Side-chain changes in a minibinder against a bacterial transcriptional repressor

The target was a bacterial transcriptional repressor, or possibly one domain of it, with this sequence: MTENIATSQLDPADLLRQAGLRVTAGRVAVIKHLQSNPHTNADNLLIHVRQEIGAMSRQAMYDALHALADAGVVRVAQLDQRSVLYEINHGDNHHHLVCRSCGQIEDVPCAIGHAPCLEPVIDHGFLVDEAEVIYRGTCASCLAAAK

The starting design was a 94-residue minibinder with this sequence: GKKEEKEIIEKRLKQFEKLKKAKKKEYQKHKAKIEKALKRVKKELGDSAEGKKRRAEIRKIRKRAKNRFNIFVMNLKLKMNQYAEKEIAEVRAQ

Structure prediction before any mutation:
Amino acid sequence: MTENIATSQLDPADLLRQAGLRVTAGRVAVIKHLQSNPHTNADNLLIHVRQEIGAMSRQAMYDALHALADAGVVRVAQLDQRSVLYEINHGDNHHHLVCRSCGQIEDVPCAIGHAPCLEPVIDHGFLVDEAEVIYRGTCASCLAAAK
Amino acid sequence: GKKEEKEIIEKRLKQFEKLKKAKKKEYQKHKAKIEKALKRVKKELGDSAEGKKRRAEIRKIRKRAKNRFNIFVMNLKLKMNQYAEKEIAEVRAQ
């Protein structure tokens, strides 16, 4: 089961090279962690990266995240009101489901089959870079608990 | 058998090309809007400090759009290969 999930991920070094970024241990560790743990805040990310590679300053991690986000390798989302969350950008412009009760987050593919999220009906003169859709509701676990 | 395995590979290759082509068309539409915006800022603001700053931000959008498309294709290729390999392994186990 888990072997198929692990083999479905791109090599972090290949992602960095494709994005025009120098391959470093810190950047590789950040990508590896986010590939398995989407929707991670910066503090938790730093804890796990340090466990993987031994040392990384807070500044070095934020520098890595900035470079990754600027290149489009990582996406930044404000899904939790308390913190900024990070995930790998798969290029598919997927959406998020967020449980109002427990905060559970799930990824969903774009429902329309093309990238309609970049073509708003009225753009007000914006050059759209990316779009985000957030569905808020109640997850299956919380629905079951309410019964 | 061996014909069934060939059909699996051909099916996934066709699916890959179809999805890649659709995504490339979307990317090319987005790229055209980005290039138009760059031309407009150059025309309206020239090489002023504001013009340079605005074009630098648009170039970042261009870079991210290109990277997102290329990453999509890399992931699609990986996924199609994995589906084909799994299906072939299932056929061989039968």
């Amino acid at each position: 089961m888990t072997e198929n999930i692990a083999t479905s991920q791109l090599d972090p070094a290949d992602l960095l090279r494709q994005a025009g970024l120098r391959v470093t241990a810190g950047r590789v560790a950040v990508i590896k962690h986010l590939q398995s743990n989407p929707h991670t805040n910066a503090d938790n990310l730093l804890i796990h990266v340090r466990q993987e590679i031994g040392a990384m300053s807070r500044q070095a991690m934020y520098d890595a995240l900035h470079a990754l986000a600027d290149a489009g390798v990582v996406r930044v989302a404000q899904l939790d009101q308390r913190s900024v969350l990070y995930e790998i950008n798969h290029g598919d412009n997927h959406h998020h489901l967020v449980c109002r009760s427990c905060g559970q987050i799930e990824d969903v593919p774009c429902a329309i089959g093309h990238a309609p999220c970049l073509e708003p009906v009225i753009d007000h003169g914006f050059l759209v870079d990316e779009a985000e859709v957030i569905y808020r509701g109640t997850c299956a676990s919380c629905l079951a608990a309410a019964k | 058998g061996k014909k069934e395995e060939k059909e699996i590979i051909e099916k996934r290759l066709k699916q890959f090309e179809k999805l890649k082509k659709a995504k490339k068309k979307e990317y090319q539409k987005h790229k055209a809007k980005i290039e138009k915006a760059l031309k407009r800022v150059k025309k309206e603001l020239g090489d002023s400090a504001e013009g340079k700053k605005r074009r630098a931000e648009i170039r970042k959008i261009r870079k991210r759009a290109k990277n997102r498309f290329n990453i999509f294709v890399m992931n699609l290729k990986l996924k199609m290969n994995q589906y084909a390999e799994k299906e072939i392994a299932e056929v061989r186990a039968q």

The site was made largely of loops. It ran from the target's N-terminal segment, I5 to L10, across a helical surface bearing L15, Q18, A19, D70 and A71, to the stretch from I88 to D92 and on to A115, E119 and L127 to D129. The binder laid its second helix along most of this surface, while its first helix mainly met the later residues.

All structures and outcomes here were model predictions, and experiments might show different effects on binding. In each round, changes were made to the best design so far, the incumbent, and the variant was compared with it.

In round 1, the binder underwent N75V, and its complex was predicted to form less readily. N75, on the second helix, had rested against target L10 and hydrogen-bonded to the backbone of target H90. Valine only grazed them. It probably gave up the hydrogen bond without being long enough to compensate through packing, and the starting design remained the incumbent.

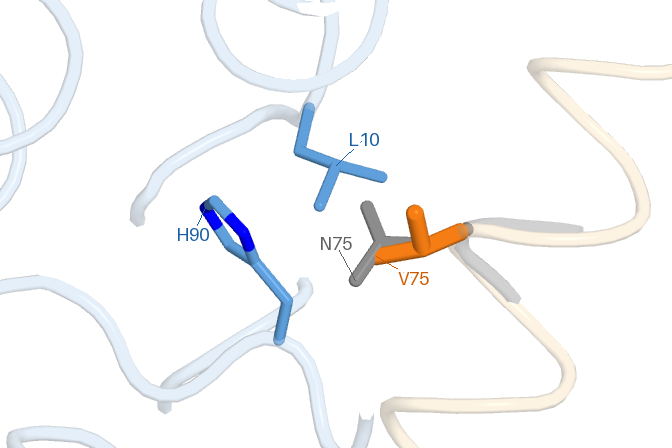
N75V beside target L10 and H90, with the old side chain in gray, the new one in orange and target residues in blue. Only one of the repeated predictions is pictured each time, with dashes for its possible hydrogen bonds; the discussion ignores those that don't recur across predictions.

Round 2 assessed K23L, E26D, R68Q and M74Q, and the variant was predicted to underperform the incumbent by a wide margin. The model could not place it reliably, so its contacts were unknown. Binder K23, E26 and R68 had hydrogen-bonded to the target backbone at G91, A115 and D129 respectively, R68 had also paired with the charge of D129, and M74 had lain against target L10, D14 and Q18. Disturbing any of these could have contributed.

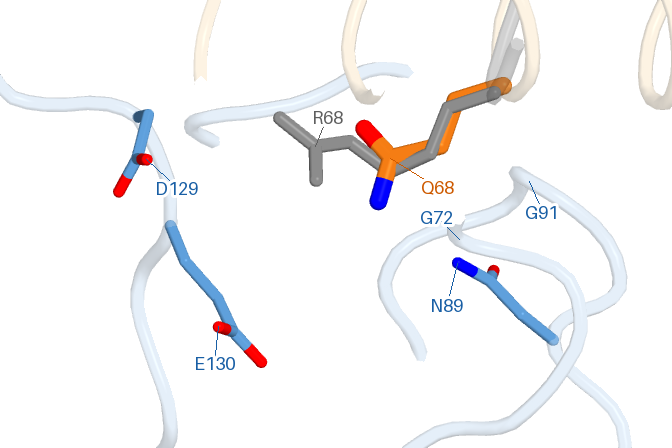
R68Q near target N89, G91 and D129.

In round 3, I61F, N70T and I71W together sharply decreased the predicted affinity and left no dependable binding arrangement. Binder I61 had covered target L127 and D129, N70 had touched target Q18, and I71 had sat among target L15, V73 and H90. Aromatic rings may have been too bulky for the spaces the isoleucines filled.

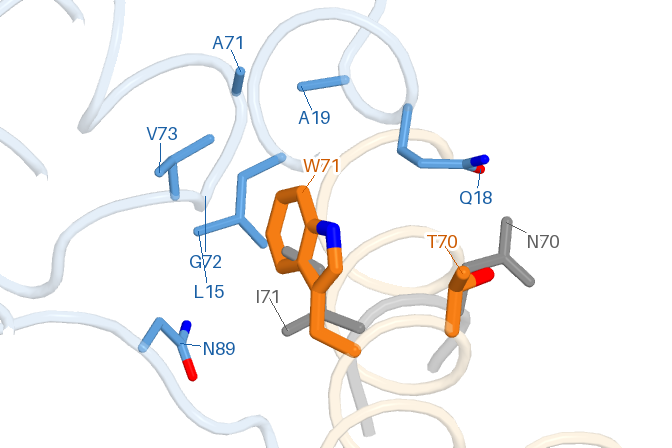
I71W and N70T near target L15, Q18 and V73.

After A37Y, N67K, I71T and Q82N in round 4, the modelled interface was plausibly far less stable, and its geometry was uncertain. Binder A37 had touched target L127, while N67 and Q82 had hydrogen-bonded to the backbone of target A71 and T7. Threonine would have brought a hydroxyl to the largely nonpolar surroundings of position 71, one of several possible costs.

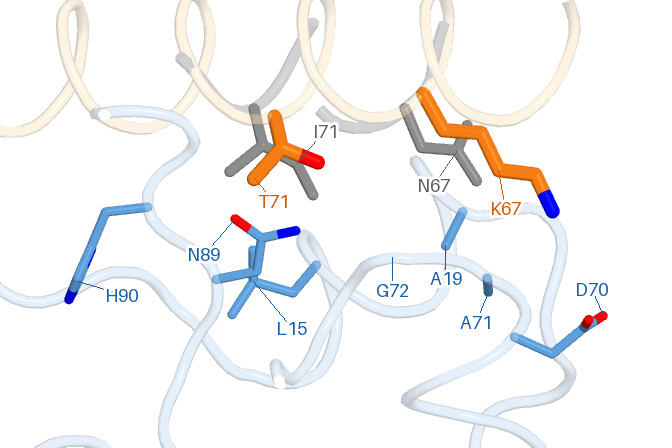
I71T and N67K near target L15, A19 and A71.

With E26K, N70H, M74W and L78G in round 5, the complex was expected to form much less readily, and no credible placement emerged. Binder L78 had lain along target S8, Q9 and L10. Glycine removed that side chain and tends to weaken helices, while tryptophan may have crowded the surface near target L10 that M74 had covered.

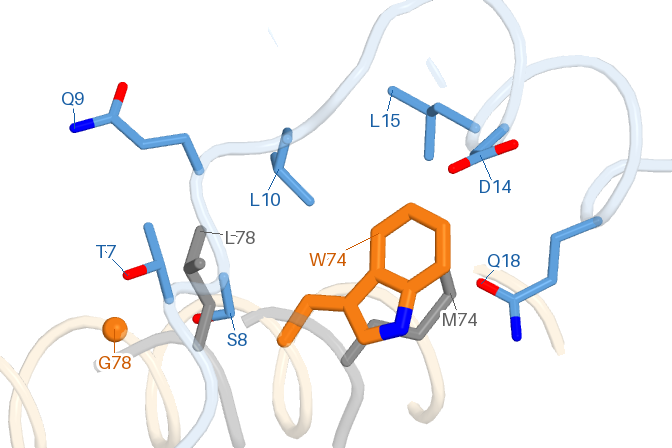
M74W and L78G near target S8, Q9, L10 and Q18.

Round 6 assessed N75F, and the binder was predicted to outperform the incumbent. Like valine, phenylalanine could not keep the hydrogen bond to target H90, but its ring packed against target L10, I88 and H90. The comparison suggested that this position rewarded a nonpolar side chain with enough reach to fill the space between those residues. This variant became the incumbent.

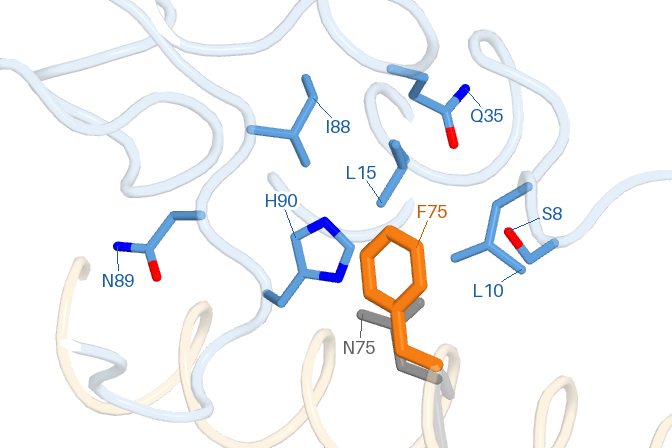
N75F among target L10, I88 and H90.

In round 7, I34M, R64S, L78Y and E85D greatly decreased the predicted affinity. Binder M34 still met target L127, Y78 added hydrogen bonds to the backbone of target S8 and Q9, and position 85 still had no lasting contact. S64 hydrogen-bonded to the backbone of target D70 but lacked the arginine's packing along D70 to G72 and its salt bridge to D129. Binder R68 also lost its bridge to target D129, and the new contacts apparently did not offset these losses.

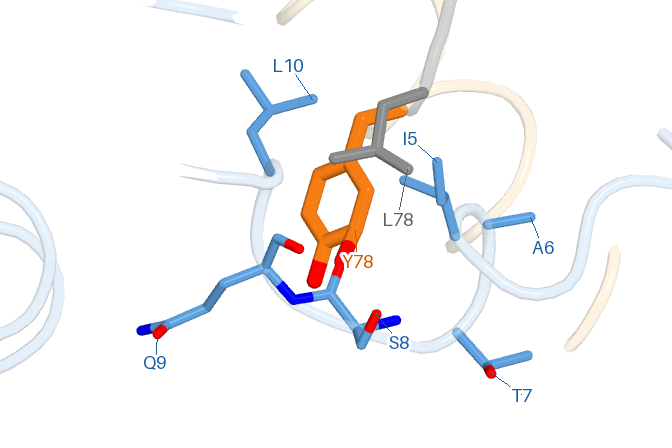
L78Y beside the target segment from I5 to L10.

The interface modelled after I61T, K63F, N67V and L78N in round 8 was plausibly much less stable. Binder T61 no longer reached target L127, V67 lacked the hydrogen bond to target A71, and N78 retained only target L10. F63 hardly engaged the target, much like the lysine before it. Binder R68 again lost its salt bridge, so the decline probably reflected contacts thinning all along the second helix.

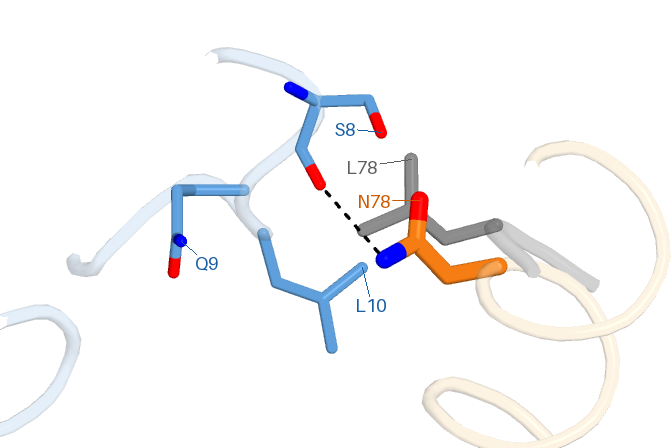
L78N beside target S8, Q9 and L10.

When the first helix underwent K29D in round 9, the complex was predicted to form about as readily. In the incumbent, the lysine only brushed target E119, and the aspartate made no persistent contact. The position was probably too peripheral for a charge reversal to matter, and the incumbent was kept.

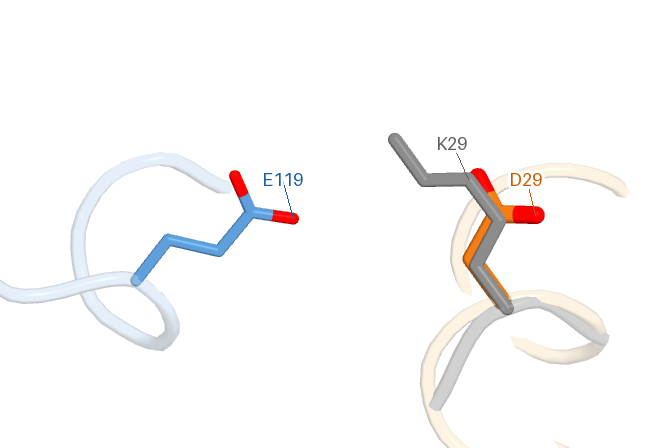
K29D near target E119.

Round 10 assessed R68N, N70H and F72Y, and the variant was predicted to outperform the incumbent, which it replaced. Binder N68 gave up the arginine's bonds to target D129 and hydrogen-bonded to target N89, a pairing well suited to two amides. H70 still lay against target Q18, and Y72 against target G91 and D92. No change could be credited alone, but the salt bridge from position 68 was evidently dispensable in this combination.

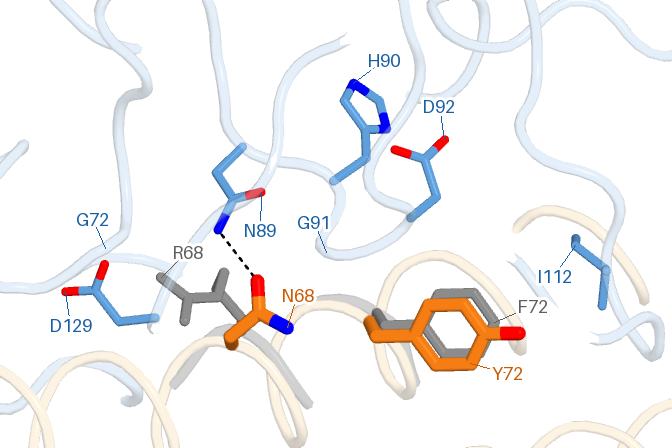
R68N and F72Y near target N89, G91, D92 and D129.

In round 11, N81S did not appreciably alter the predicted affinity. Neither asparagine nor serine at this second-helix position stayed in contact with the target, so exchanging one small polar residue for another probably had little to affect. The incumbent stood.

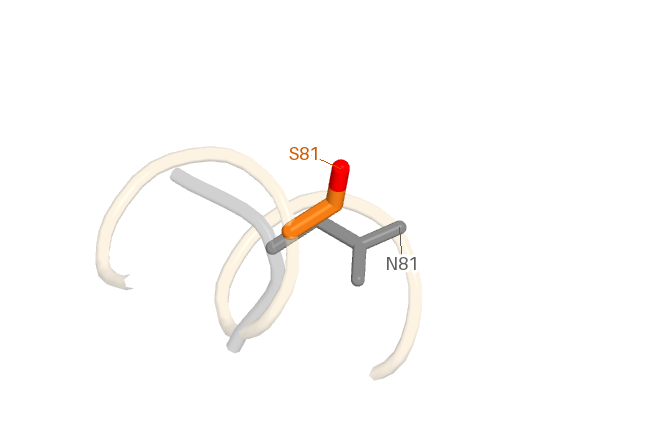
N81S, with no target residue close enough to be drawn.

After R64Y, I71K and Y72N in round 12, the modelled interface was plausibly far less stable and could not be located with confidence. In this incumbent, binder R64 lay along target D70 to G72, hydrogen-bonded to the backbone of target A69 and formed a salt bridge with target E130. Tyrosine removed its charge, lysine may have forced a charge against target L15 and V73, and asparagine withdrew the ring from target G91 and D92.

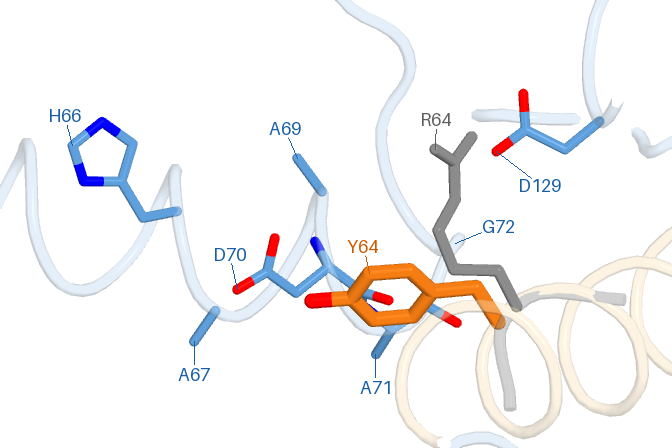
R64Y near target A69, D70, G72 and D129, with the variant laid onto the earlier design's pose.

With H30R, K60L, K63T and N81S in round 13, the complex was expected to form more readily, and all of these were carried forward. The backbone hydrogen bond from binder position 30 moved from target V128 to D129, and arginine may also have suited that acidic neighbourhood. L60 packed against target D70, which the lysine had only skimmed, whereas T63 drew back from target A71. Binder Y83 also gained contact with target I5. N81S had been neutral alone, so the gain probably came from among the other changes.

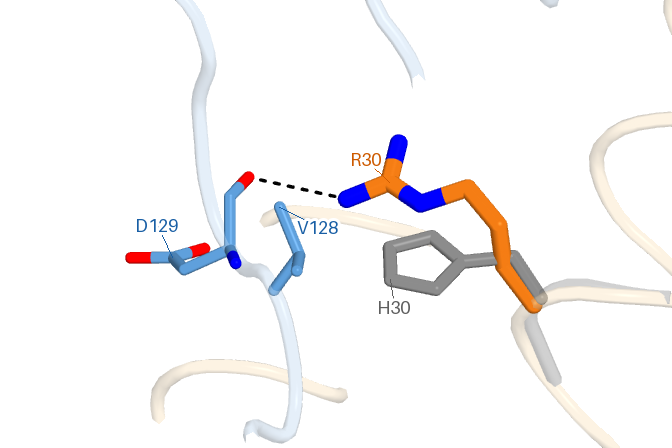
H30R beside target V128 and D129.

Round 14 assessed K33H, R64H and I71Q, and the variant was predicted to fall far short of the incumbent, with no trustworthy placement. Binder K33 and R64 had formed salt bridges with target E119 and D129, which the shorter, mostly uncharged histidine would struggle to maintain. Glutamine also put a polar group where isoleucine had met target L15 and V73.

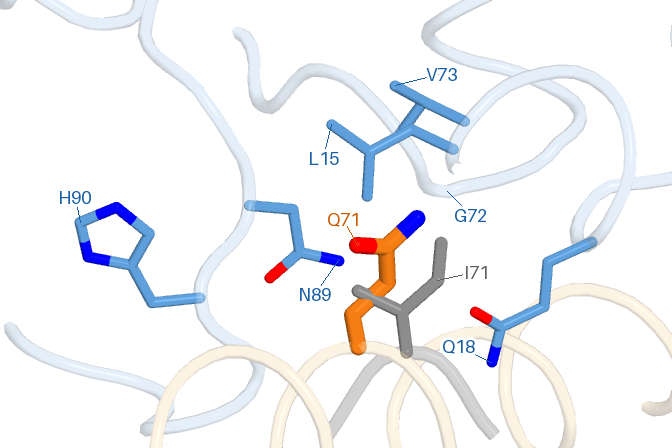
I71Q among target L15, V73 and H90.

In round 15, R64F, N68L and F75L steeply decreased the predicted affinity, and the binder's position was unresolved. The new side chains could supply neither the salt bridge to target D129 nor the hydrogen bond to target N89. Leucine may also have underfilled the space where binder F75 by then touched target S8, L10, L15, I88 and H90.

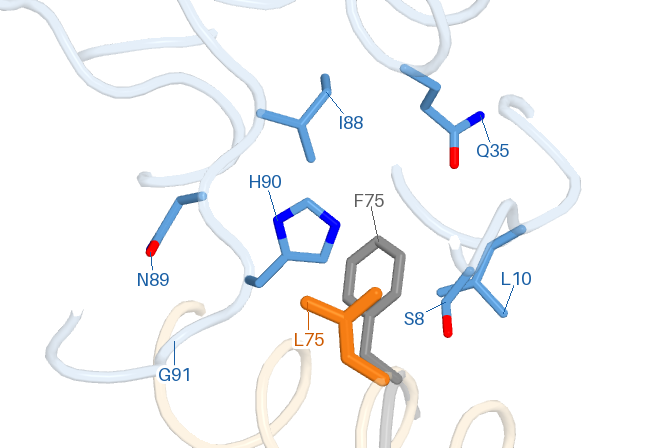
F75L near target L10, I88 and H90, with the variant laid onto the earlier design's pose.

The interface modelled after I71V in round 16 was plausibly less stable. Valine, shorter by one carbon, touched target N89 in place of L15, V73 and H90, and binder M74 also lost target L15. This lone change suggested a close fit around the isoleucine, consistent with the poor showing of every earlier variant that replaced it.

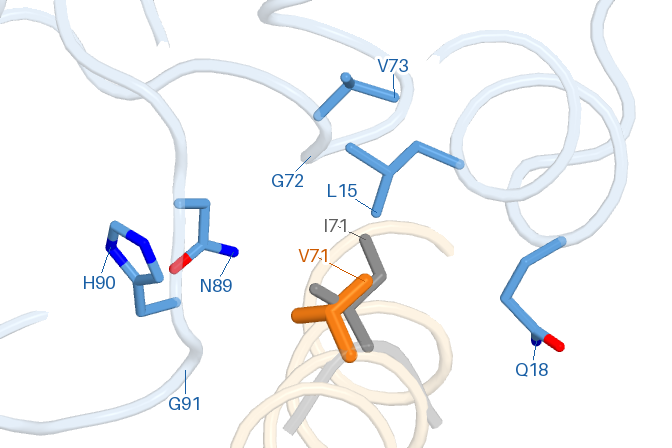
I71V near target L15, V73, N89 and H90.

When the binder underwent E26L, I34V and L60F in round 17, its complex was predicted to form less readily. Binder V34 still met target L127, but L26 barely reached target A115, which the glutamate had packed against. F60 lost the leucine's contact with target D70. The new nonpolar groups apparently found little to bury themselves against.

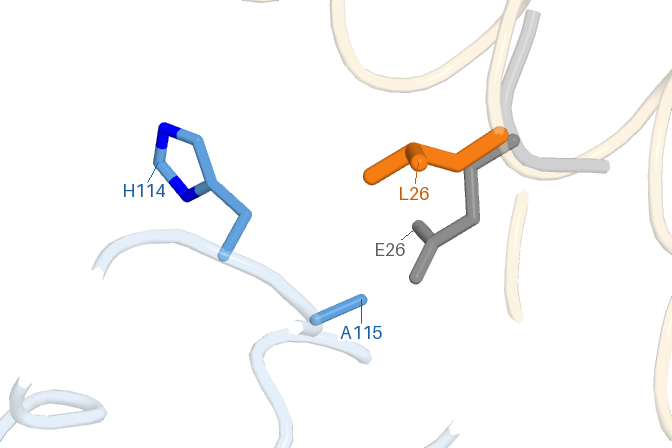
E26L near target H114 and A115.

Round 18 assessed I61H, R64Y, H70Q and Q82N, and the variant was predicted to underperform the incumbent substantially. Binder H61 kept target L127 and hydrogen-bonded to D129, Q70 kept target Q18, and N82 hydrogen-bonded to the backbone of target T7 in place of S8. Y64 lay against target G72 and D129 without a salt bridge, and both it and binder L60 lost target D70. Removing the arginine was a likely cost, although it was never tested alone.

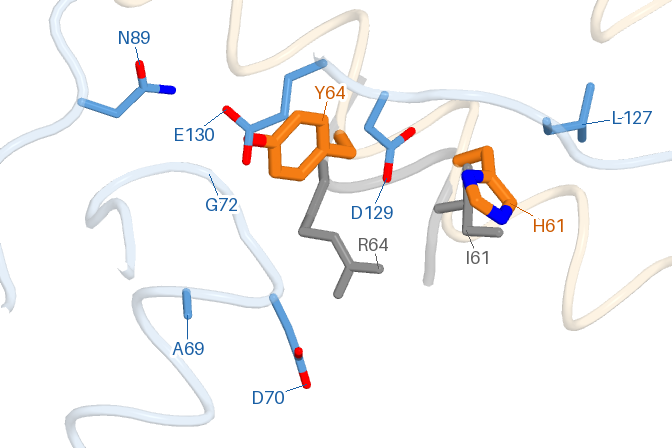
R64Y and I61H near target D70, G72, L127 and D129.

The best design overall came from round 13 and carried H30R, K60L, K63T, R68N, N70H, F72Y, N75F and N81S. It was predicted to bind far better than the starting design, through a confidently modelled interface. Its sequence was: GKKEEKEIIEKRLKQFEKLKKAKKKEYQKRKAKIEKALKRVKKELGDSAEGKKRRAEIRLIRTRAKNNFHIYVMFLKLKMSQYAEKEIAEVRAQ

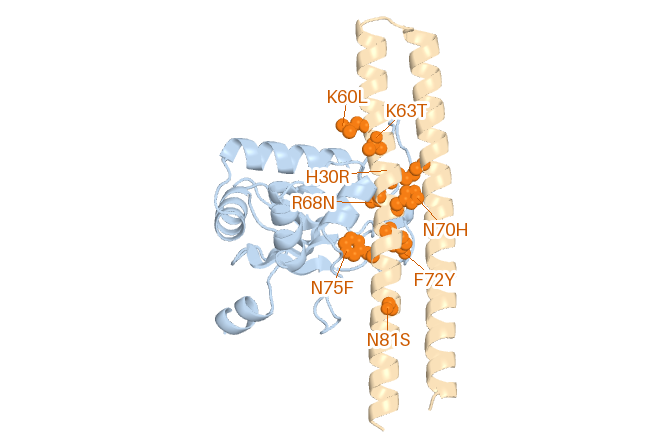
The whole final complex, with the target in pale blue, the binder in pale orange and side chains that differ from the start as orange spheres.

The predictions favored a well-fitted nonpolar core on the binder's second helix. Single changes gave the firmest evidence, supporting isoleucine at position 71 against target L15, V73 and H90, and phenylalanine at 75 against target L10, I88 and H90. Binder M74 and L78 extended this packing toward the target's N-terminus, while I34, I58 and I61 covered target L127.

Around that core, on evidence from combined changes, the predictions favored arginine at binder position 64 near target D129, since every variant lacking it fared far worse. The best design also placed binder R30 by target D129, K33 by target E119 and L60 against target D70, with the amides of N67 and N68 hydrogen-bonding to target A71 and N89. Positions 29 and 81 tolerated the changes tried. The predictions argued against valine at 71 or 75 and, less directly, against bulky or polar residues at 71, replacing the leucine at 78, and trading the charge at 64 for an aromatic ring.